# Mutating a helical minibinder against a DinB-like domain-containing protein

A tryptophan, set in a helical stretch rich in nonpolar side chains, marks the site on this DinB-like domain-containing protein. The binder is a three-helix miniprotein of 73 residues. All structures and binding outcomes described here come from computation, not measurement.

Target sequence: MDLVLQQLQREIGEGLSGLDATQTQLRPSDDATRWSIQQIVEHLLLTYASTCGVFEARIEKKTPTKARPTMRQRAAQWLVLGVGYFPSGVKAPVGVMPGVVEVALSGEELTERAREALERLDRLAVEAERLFGRGRSVSHGVLGPLHVMQWRRFHLVHGEHHLKQVRAIRRANGL

Starting binder sequence: SADEFHLAIFQLILQIGDESEESGDLRAFFRAALPMLEDFARELKDRGDDEEAEEIRRQIRRMIDVAREELRD

This is the structural model for those sequences.
Amino acid sequence: MDLVLQQLQREIGEGLSGLDATQTQLRPSDDATRWSIQQIVEHLLLTYASTCGVFEARIEKKTPTKARPTMRQRAAQWLVLGVGYFPSGVKAPVGVMPGVVEVALSGEELTERAREALERLDRLAVEAERLFGRGRSVSHGVLGPLHVMQWRRFHLVHGEHHLKQVRAIRRANGL
Amino acid sequence: SADEFHLAIFQLILQIGDESEESGDLRAFFRAALPMLEDFARELKDRGDDEEAEEIRRQIRRMIDVAREELRD
């Protein structure tokens, strides 16, 4: 697995360490409309699956995106990929919104699901690089066209952003 | 609120990106963005010392540092 995705996997495991299935249902204490720890992780899993879908579609067609980023998209890329800044309060797209939790999962179970999802993402990222080279782009819905290595960095920055939310929930609950 | 502040910064940076479209030049973007970020940093000095205020100041400082590095030659 690429070193960037390995780092993300380690950070997810550390952020969820020691949580049982009841503790992963915790939310920010004053807002029942906010995501639980499990919902935050499921959002991450949906974003990995979404990227896998984008890579699979481009691999199937054997063509990278032809689009170049606009200056608006380059500014967004600079904030997220260059600075590591992910703005709080931006709503997730509907396709990556977590659902209602049907089965509570422990931190260990969620960590294992993240490991599996990131291994799949890594395999598809390696295949996309093999077919398109290191300079070819696959489009992100918000940031515009990204090289495969920029996709890996996006997921690290996005993952770290949400892991701050997990840590805040843990601190508020003495965990 | 902090969420509204983060969204305002994000939208402002995107707007400067749009205004830089004609040149297509990232250096023009950074030259426009840097003074705006420096103004935000000055305004934030007086906002108090809680953890949320400190995190916002840290993020703005990071943006300034990266923008200055991009302009350095």

That tryptophan is target W78. Around it lie target A75, A76, L79 and V83, with M71, R72 and R74 toward one end of the site and a loop carrying Y85, P87 and S88 toward the other. Every mutation is in the binder, and each design is built on and compared with the incumbent, the best design up to that point.

## Q15->D, L26->M, F30->Y

Bearing Q15->D, L26->M and F30->Y, the binder is predicted to bind more strongly than the starting design. In helix 1, Q15 only grazes target R72, whereas D15 forms a salt bridge with it. In helix 2, M26 keeps the leucine's contacts with target M71 and R74 and also reaches W78, against which Y30 rests as the phenylalanine did. Charge pairing and extra packing are both plausible contributors. All three mutations are carried forward.

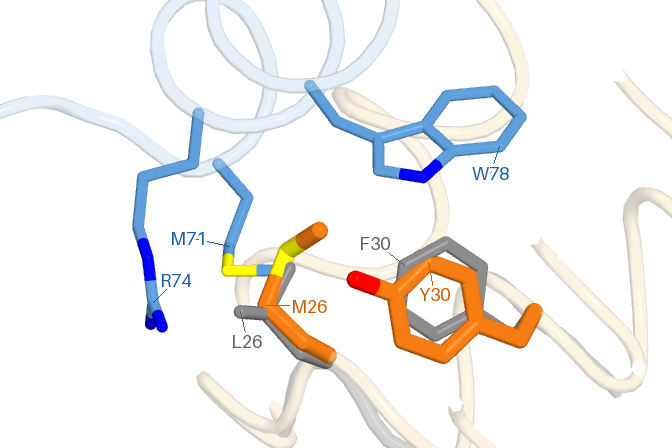
L26->M and F30->Y beside target M71, R74 and W78, with old side chains gray, new ones orange and target residues blue. Each close-up shows one of several predicted models, with close polar atoms joined by dashes; the text counts only contacts that most of the models share.

## D3->N, G17->D, M63->S, E70->D

With D3->N, G17->D, M63->S and E70->D, predicted binding is far looser than the incumbent's, and no reliable complex emerges. Binder M63, in helix 3, lies against target L79, V83 and Y85, a nonpolar patch that a small, polar serine would probably leave uncovered. An aspartate replacing binder G17 may also crowd the nearby target helix. The incumbent stays.

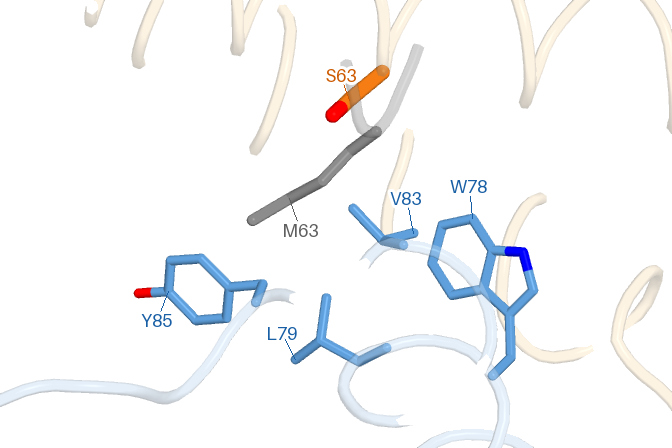
M63->S, laid onto the earlier design's pose, with target W78, L79, V83 and Y85.

## E4->A, M63->F, V66->S

E4->A, M63->F and V66->S likely make a far poorer binder than the incumbent. The binder shifts on the target, and positions 63 and 66 of helix 3, which together covered target W78, L79, V83 and Y85, lose all stable contact. Position 4 has none before or after. The contacts do not reveal which mutation causes the shift, and none is kept.

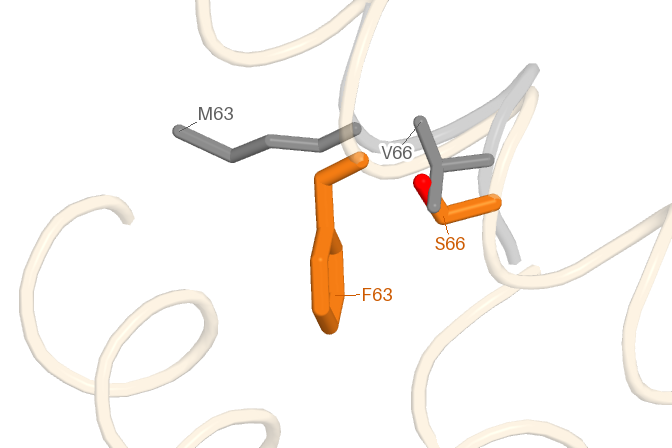
M63->F and V66->S, with the old binder laid onto the new pose and no target residue near enough to draw.

## L14->H, D18->E, G24->K, F29->H

Carrying L14->H, D18->E, G24->K and F29->H, the binder is expected to bind far less strongly, and its placement becomes uncertain. In the incumbent, L14 of helix 1 sits against target R72 and A76, and F29 of helix 2 against A75 and W78. Histidines make both contact points more polar. The design also lengthens the acid paired with target R72 and replaces a loop glycine whose backbone hydrogen-bonds to target R74. It is discarded.

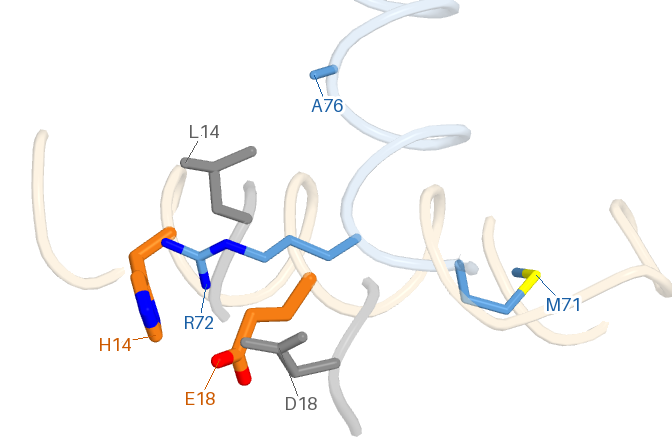
L14->H and D18->E, laid onto the earlier design's pose, near target M71, R72 and A76.

## S20->H, D39->S, V66->S, D73->K

With S20->H, D39->S, V66->S and D73->K, the binder is modelled to bind more tightly than the incumbent. Where binder V66 packed against target W78 and V83, S66 stays against W78 and hydrogen-bonds to it. A hydroxyl can suit tryptophan, whose ring carries an NH donor. Position 20 only brushes target M71, and positions 39 and 73 make no lasting contact. V66->S was also in the design that shifted, so its effect may depend on the accompanying mutations. All four are carried forward.

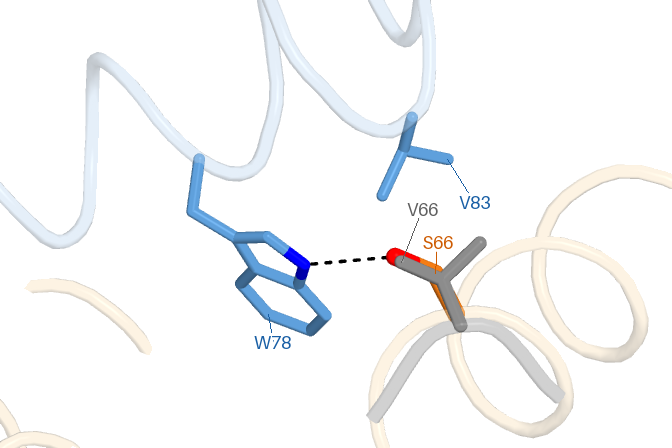
V66->S with target W78 and V83.

## D3->S, L14->E, E21->Y, Y30->L

D3->S, L14->E, E21->Y and Y30->L give what is likely a much poorer binder, with no dependable pose. In the incumbent, D3 hydrogen-bonds to target S88 and E21 to the backbone of target M71, and both acids are removed here. The design also places a carboxylate by target A75 and A76 and takes an aromatic partner from target W78. Any of these could contribute, and the incumbent stands.

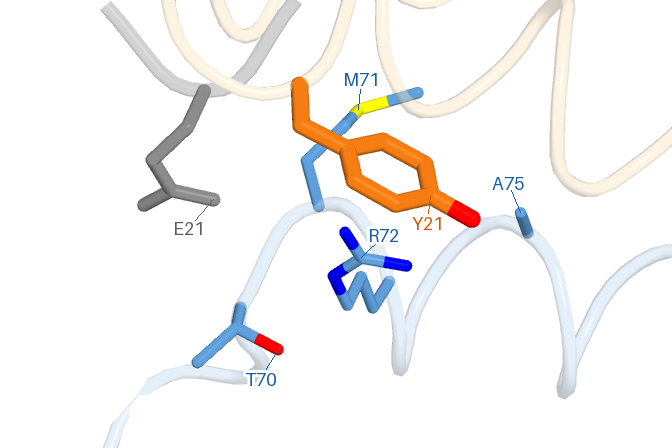
E21->Y beside target T70, M71, R72 and A75.

## G24->K, F29->P, R62->M

Bearing G24->K, F29->P and R62->M, the binder is predicted to bind far less strongly. Binder P29 touches target M71 in place of A75 and W78, and proline may also distort helix 2. In helix 3, M62 still meets target V83 but cannot make the arginine's hydrogen bond to its backbone. Binder K24, in the loop, has no stable partner. None is retained.

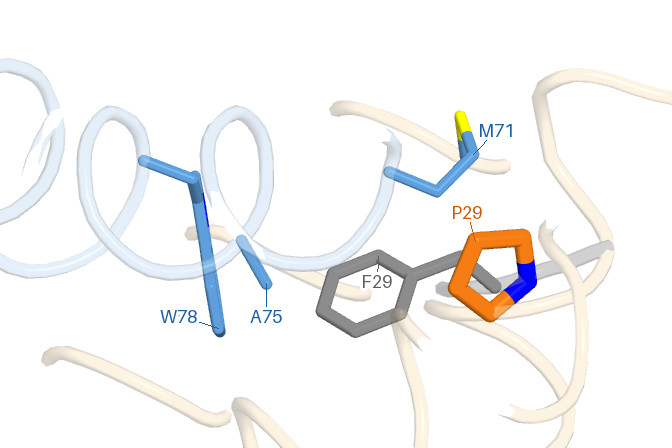
F29->P with target M71, A75 and W78.

## L14->H, E21->R, R62->E

With L14->H, E21->R and R62->E, computed binding is much looser. Binder H14 keeps contact with target R72 but leaves A75 and A76. Binder R21 and E62 lose the hydrogen bonds to the backbones of target M71 and V83 and hardly touch those residues. R62->E does remove a positive charge near target K164, but any benefit is apparently outweighed. The incumbent remains.

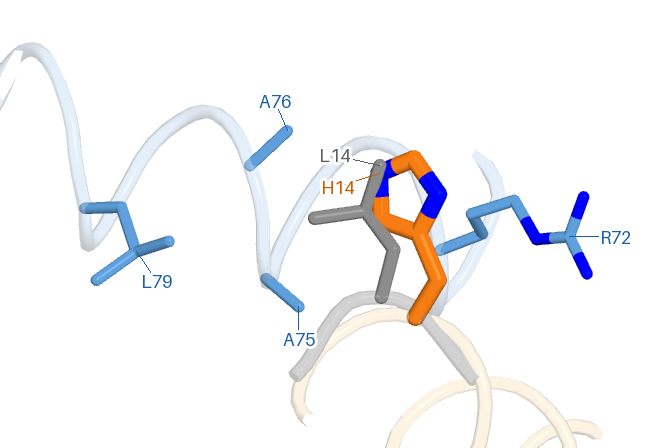
L14->H with target R72, A75, A76 and L79.

## L14->D, E21->V, F29->L, S66->G

L14->D, E21->V, F29->L and S66->G likely yield a far poorer binder, for which no convincing complex is found. Valine and glycine cannot supply the side-chain hydrogen bonds to the target's M71 backbone and W78. A short, charged aspartate seems ill suited to target A75 and A76, and leucine offers W78 less surface than phenylalanine. The design is dropped.

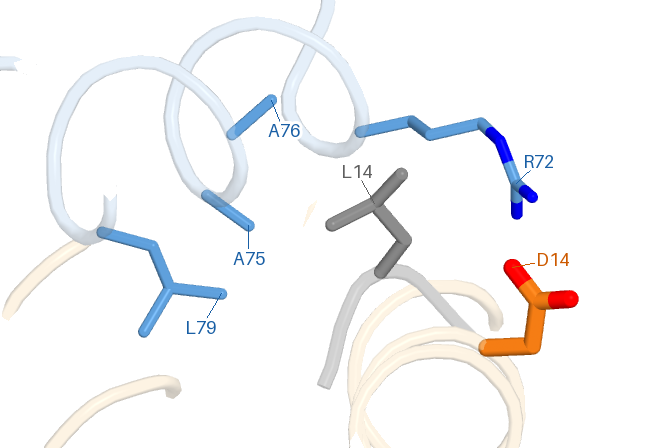
L14->D, laid onto the earlier design's pose, with target R72, A75, A76 and L79.

## D3->Y, L14->I, M63->Q

Carrying D3->Y, L14->I and M63->Q, the binder is expected to bind far less strongly and again has no trustworthy pose. Glutamine is close to methionine in length but brings a polar amide to target L79, V83 and Y85. Isoleucine keeps position 14 nonpolar with different branching, and tyrosine replaces the acid bonded to target S88. Their effects cannot be separated, and none is kept.

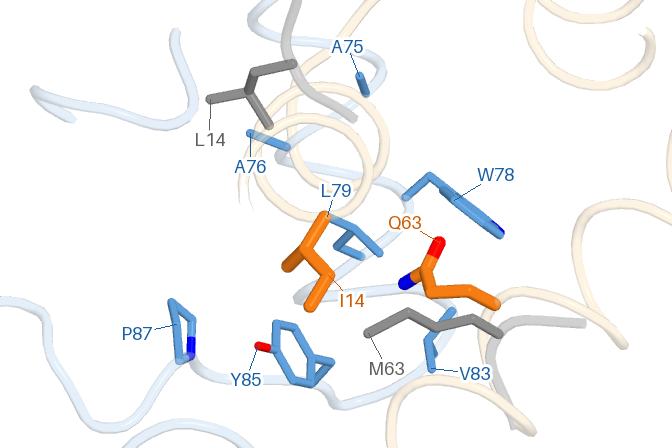
L14->I and M63->Q, laid onto the earlier design's pose, with target residues including A75, A76, L79, V83 and Y85.

## I13->M, L14->R, E51->T

With I13->M, L14->R and E51->T, the binder is predicted to bind about as tightly as the incumbent. In helix 1, M13 covers target W78 and L79 just as isoleucine did. Binder R14 packs against target R72 and A76 despite the like charge of R72, perhaps because its long aliphatic stem partly stands in for leucine. Salt bridges from binder E51 and E55 to target R171 and K164 disappear with no evident net cost. The incumbent is retained.

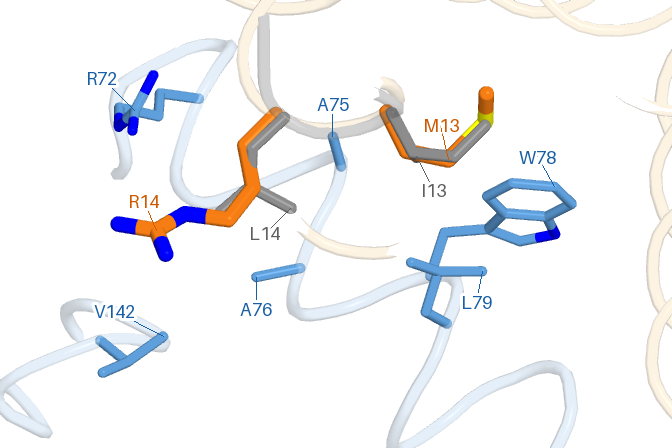
L14->R and I13->M with target residues including R72, A76, W78 and L79.

## D18->N, D25->G, Q59->T

D18->N, D25->G and Q59->T likely make a poorer binder than the incumbent. Binder N18, similar in size to aspartate but neutral, loses the salt bridge to target R72 and only skims it. Position 25 still grazes target M71, and T59 still lies against target Y85. The lost charge pair is the most visible explanation, though it is not tested alone. The mutations are set aside.

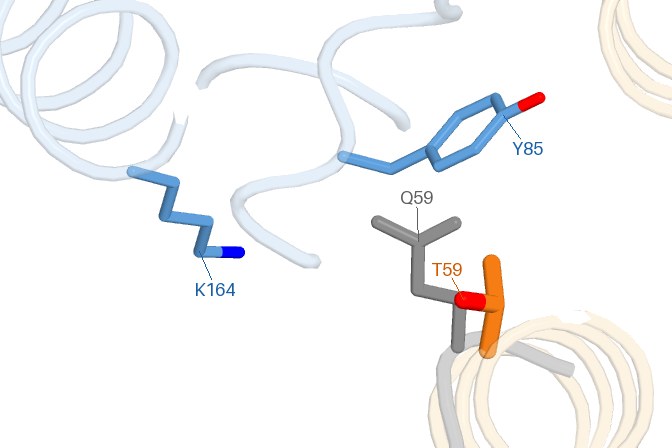
Q59->T with target Y85 and K164.

## H6->L, Q11->Y, D46->K, M63->F

Bearing H6->L, Q11->Y, D46->K and M63->F, the binder is predicted to bind more strongly. In helix 1, L6 trades the histidine's hydrogen bonds to target Y85 for nonpolar packing on it. Binder F63 meets target L79, V83 and Y85, as methionine did, but with a broad, rigid ring that may cover them better. Binder Y11 is marginal to the interface, K46 has no steady contact, and D3 loses its hydrogen bond to target S88.

Because F63 and S66 coexist here, that pairing alone cannot explain the earlier shifted pose. All four mutations are carried forward.

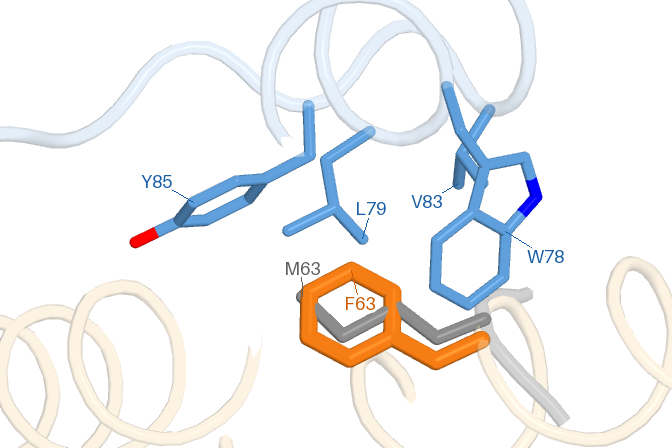
M63->F with target W78, L79, V83 and Y85.

## H20->F, Y30->F, E54->D, F63->M

With H20->F, Y30->F, E54->D and F63->M, modelled binding is looser. Binder M63 holds target L79 and Y85 but not V83, and binder R62 also stops packing against V83. Binder F30 still meets target W78, while positions 20 and 54 remain peripheral. Thinner coverage of V83 is a possible cause. The incumbent stays.

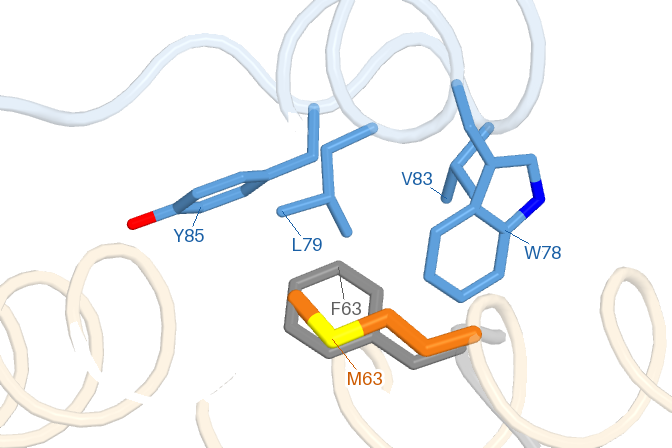
F63->M with target W78, L79, V83 and Y85.

## D18->T, F29->V, Q59->E, R62->A

D18->T, F29->V, Q59->E and R62->A likely produce a far poorer binder. Binder T18 touches target M71 and no longer pairs with R72, the smaller V29 reaches target W78 but not A75, and A62 loses target V83 altogether. Binder E59 stays against target Y85. Losses spread across all three helices probably add up, and the design is rejected.

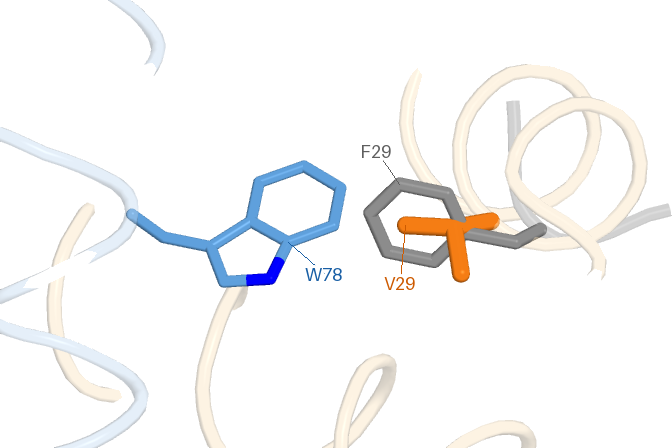
F29->V, with the old binder laid onto the new pose, beside target W78.

## L14->G, Y30->E, S66->A

Carrying L14->G, Y30->E and S66->A, the binder is expected to bind much less strongly. Binder G14 makes a backbone hydrogen bond to target R72 but has no side chain to cover A75 and A76. Binder E30 gains a hydrogen bond to target W78, while A66 loses both its bond and its packing there. The new polar contacts apparently do not repay the lost nonpolar surface. None of the mutations is kept.

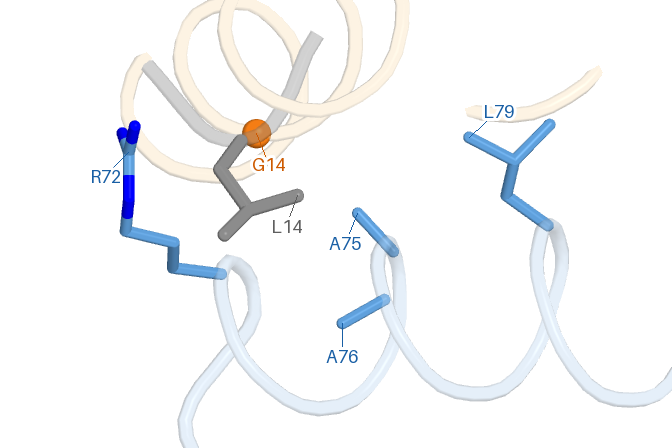
L14->G with target R72, A75, A76 and L79.

## D3->P, F10->Y, F63->M

With D3->P, F10->Y and F63->M, the binder is predicted to bind more loosely. Binder P3 loses contact with target S88, but Y10 and M63 keep their predecessors' partners, so the contacts explain little. The added hydroxyl at position 10 may sit poorly among target L79, Y85 and P87. Both designs that restore M63 fare worse, which suggests, without isolating it, a preference for phenylalanine in this background. The incumbent stands.

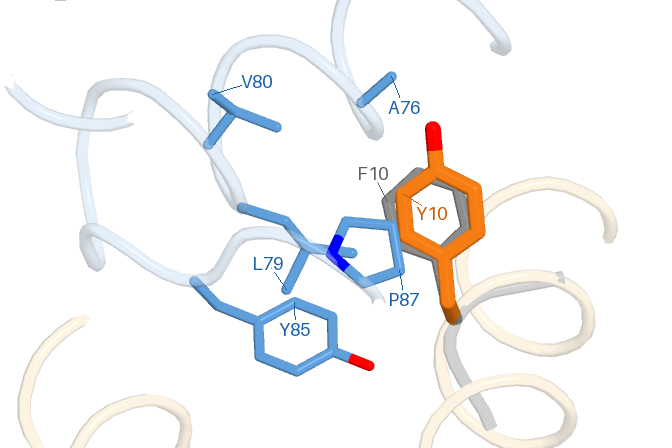
F10->Y with target A76, L79, V80, Y85 and P87.

## The best design and what the target favors

The best design is the one formed by adding H6->L, Q11->Y, D46->K and M63->F to the two earlier accepted sets. It is predicted to bind far better than the starting design, with a confidently modelled interface.

Final binder sequence: SADEFLLAIFYLILDIGDEHEESGDMRAFYRAALPMLESFARELKKRGDDEEAEEIRRQIRRFIDSAREELRK

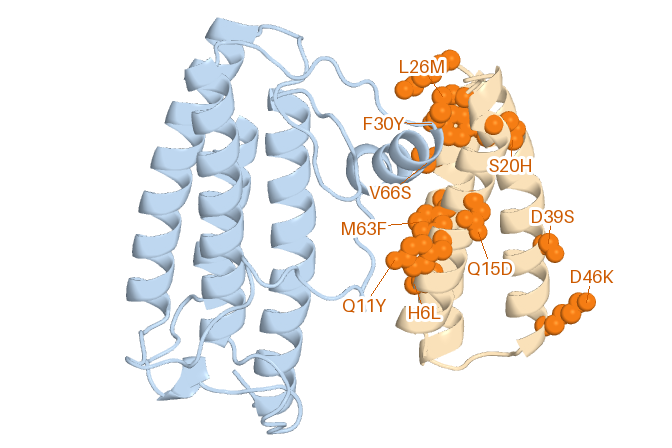
The final complex, with the target pale blue, the binder pale orange and side chains that differ from the start as orange spheres.

Since the mutations come in groups, preferences at individual positions are inferences. The predictions favor a nonpolar center, with binder I13, F29 and Y30 around target W78, and binder L6, F10 and F63 over the patch formed by target L79, V83, Y85 and P87. Binder L14 covers target A75 and A76, and M26 meets target M71 and R74. Methionine at 13 and arginine at 14 appear tolerated in the one design that combines them.

Around this center, the predictions favor specific polar partners: binder D15 and D18 for target R72, E21 for the backbone of target M71, R62 for the backbone of target V83, and S66 for target W78. They disfavor designs that replace F29 with a smaller or polar residue, put a polar side chain at 63, or place an acid, histidine or glycine at 14. Designs that give up D18, E21 or R62 are likewise all predicted to bind less well.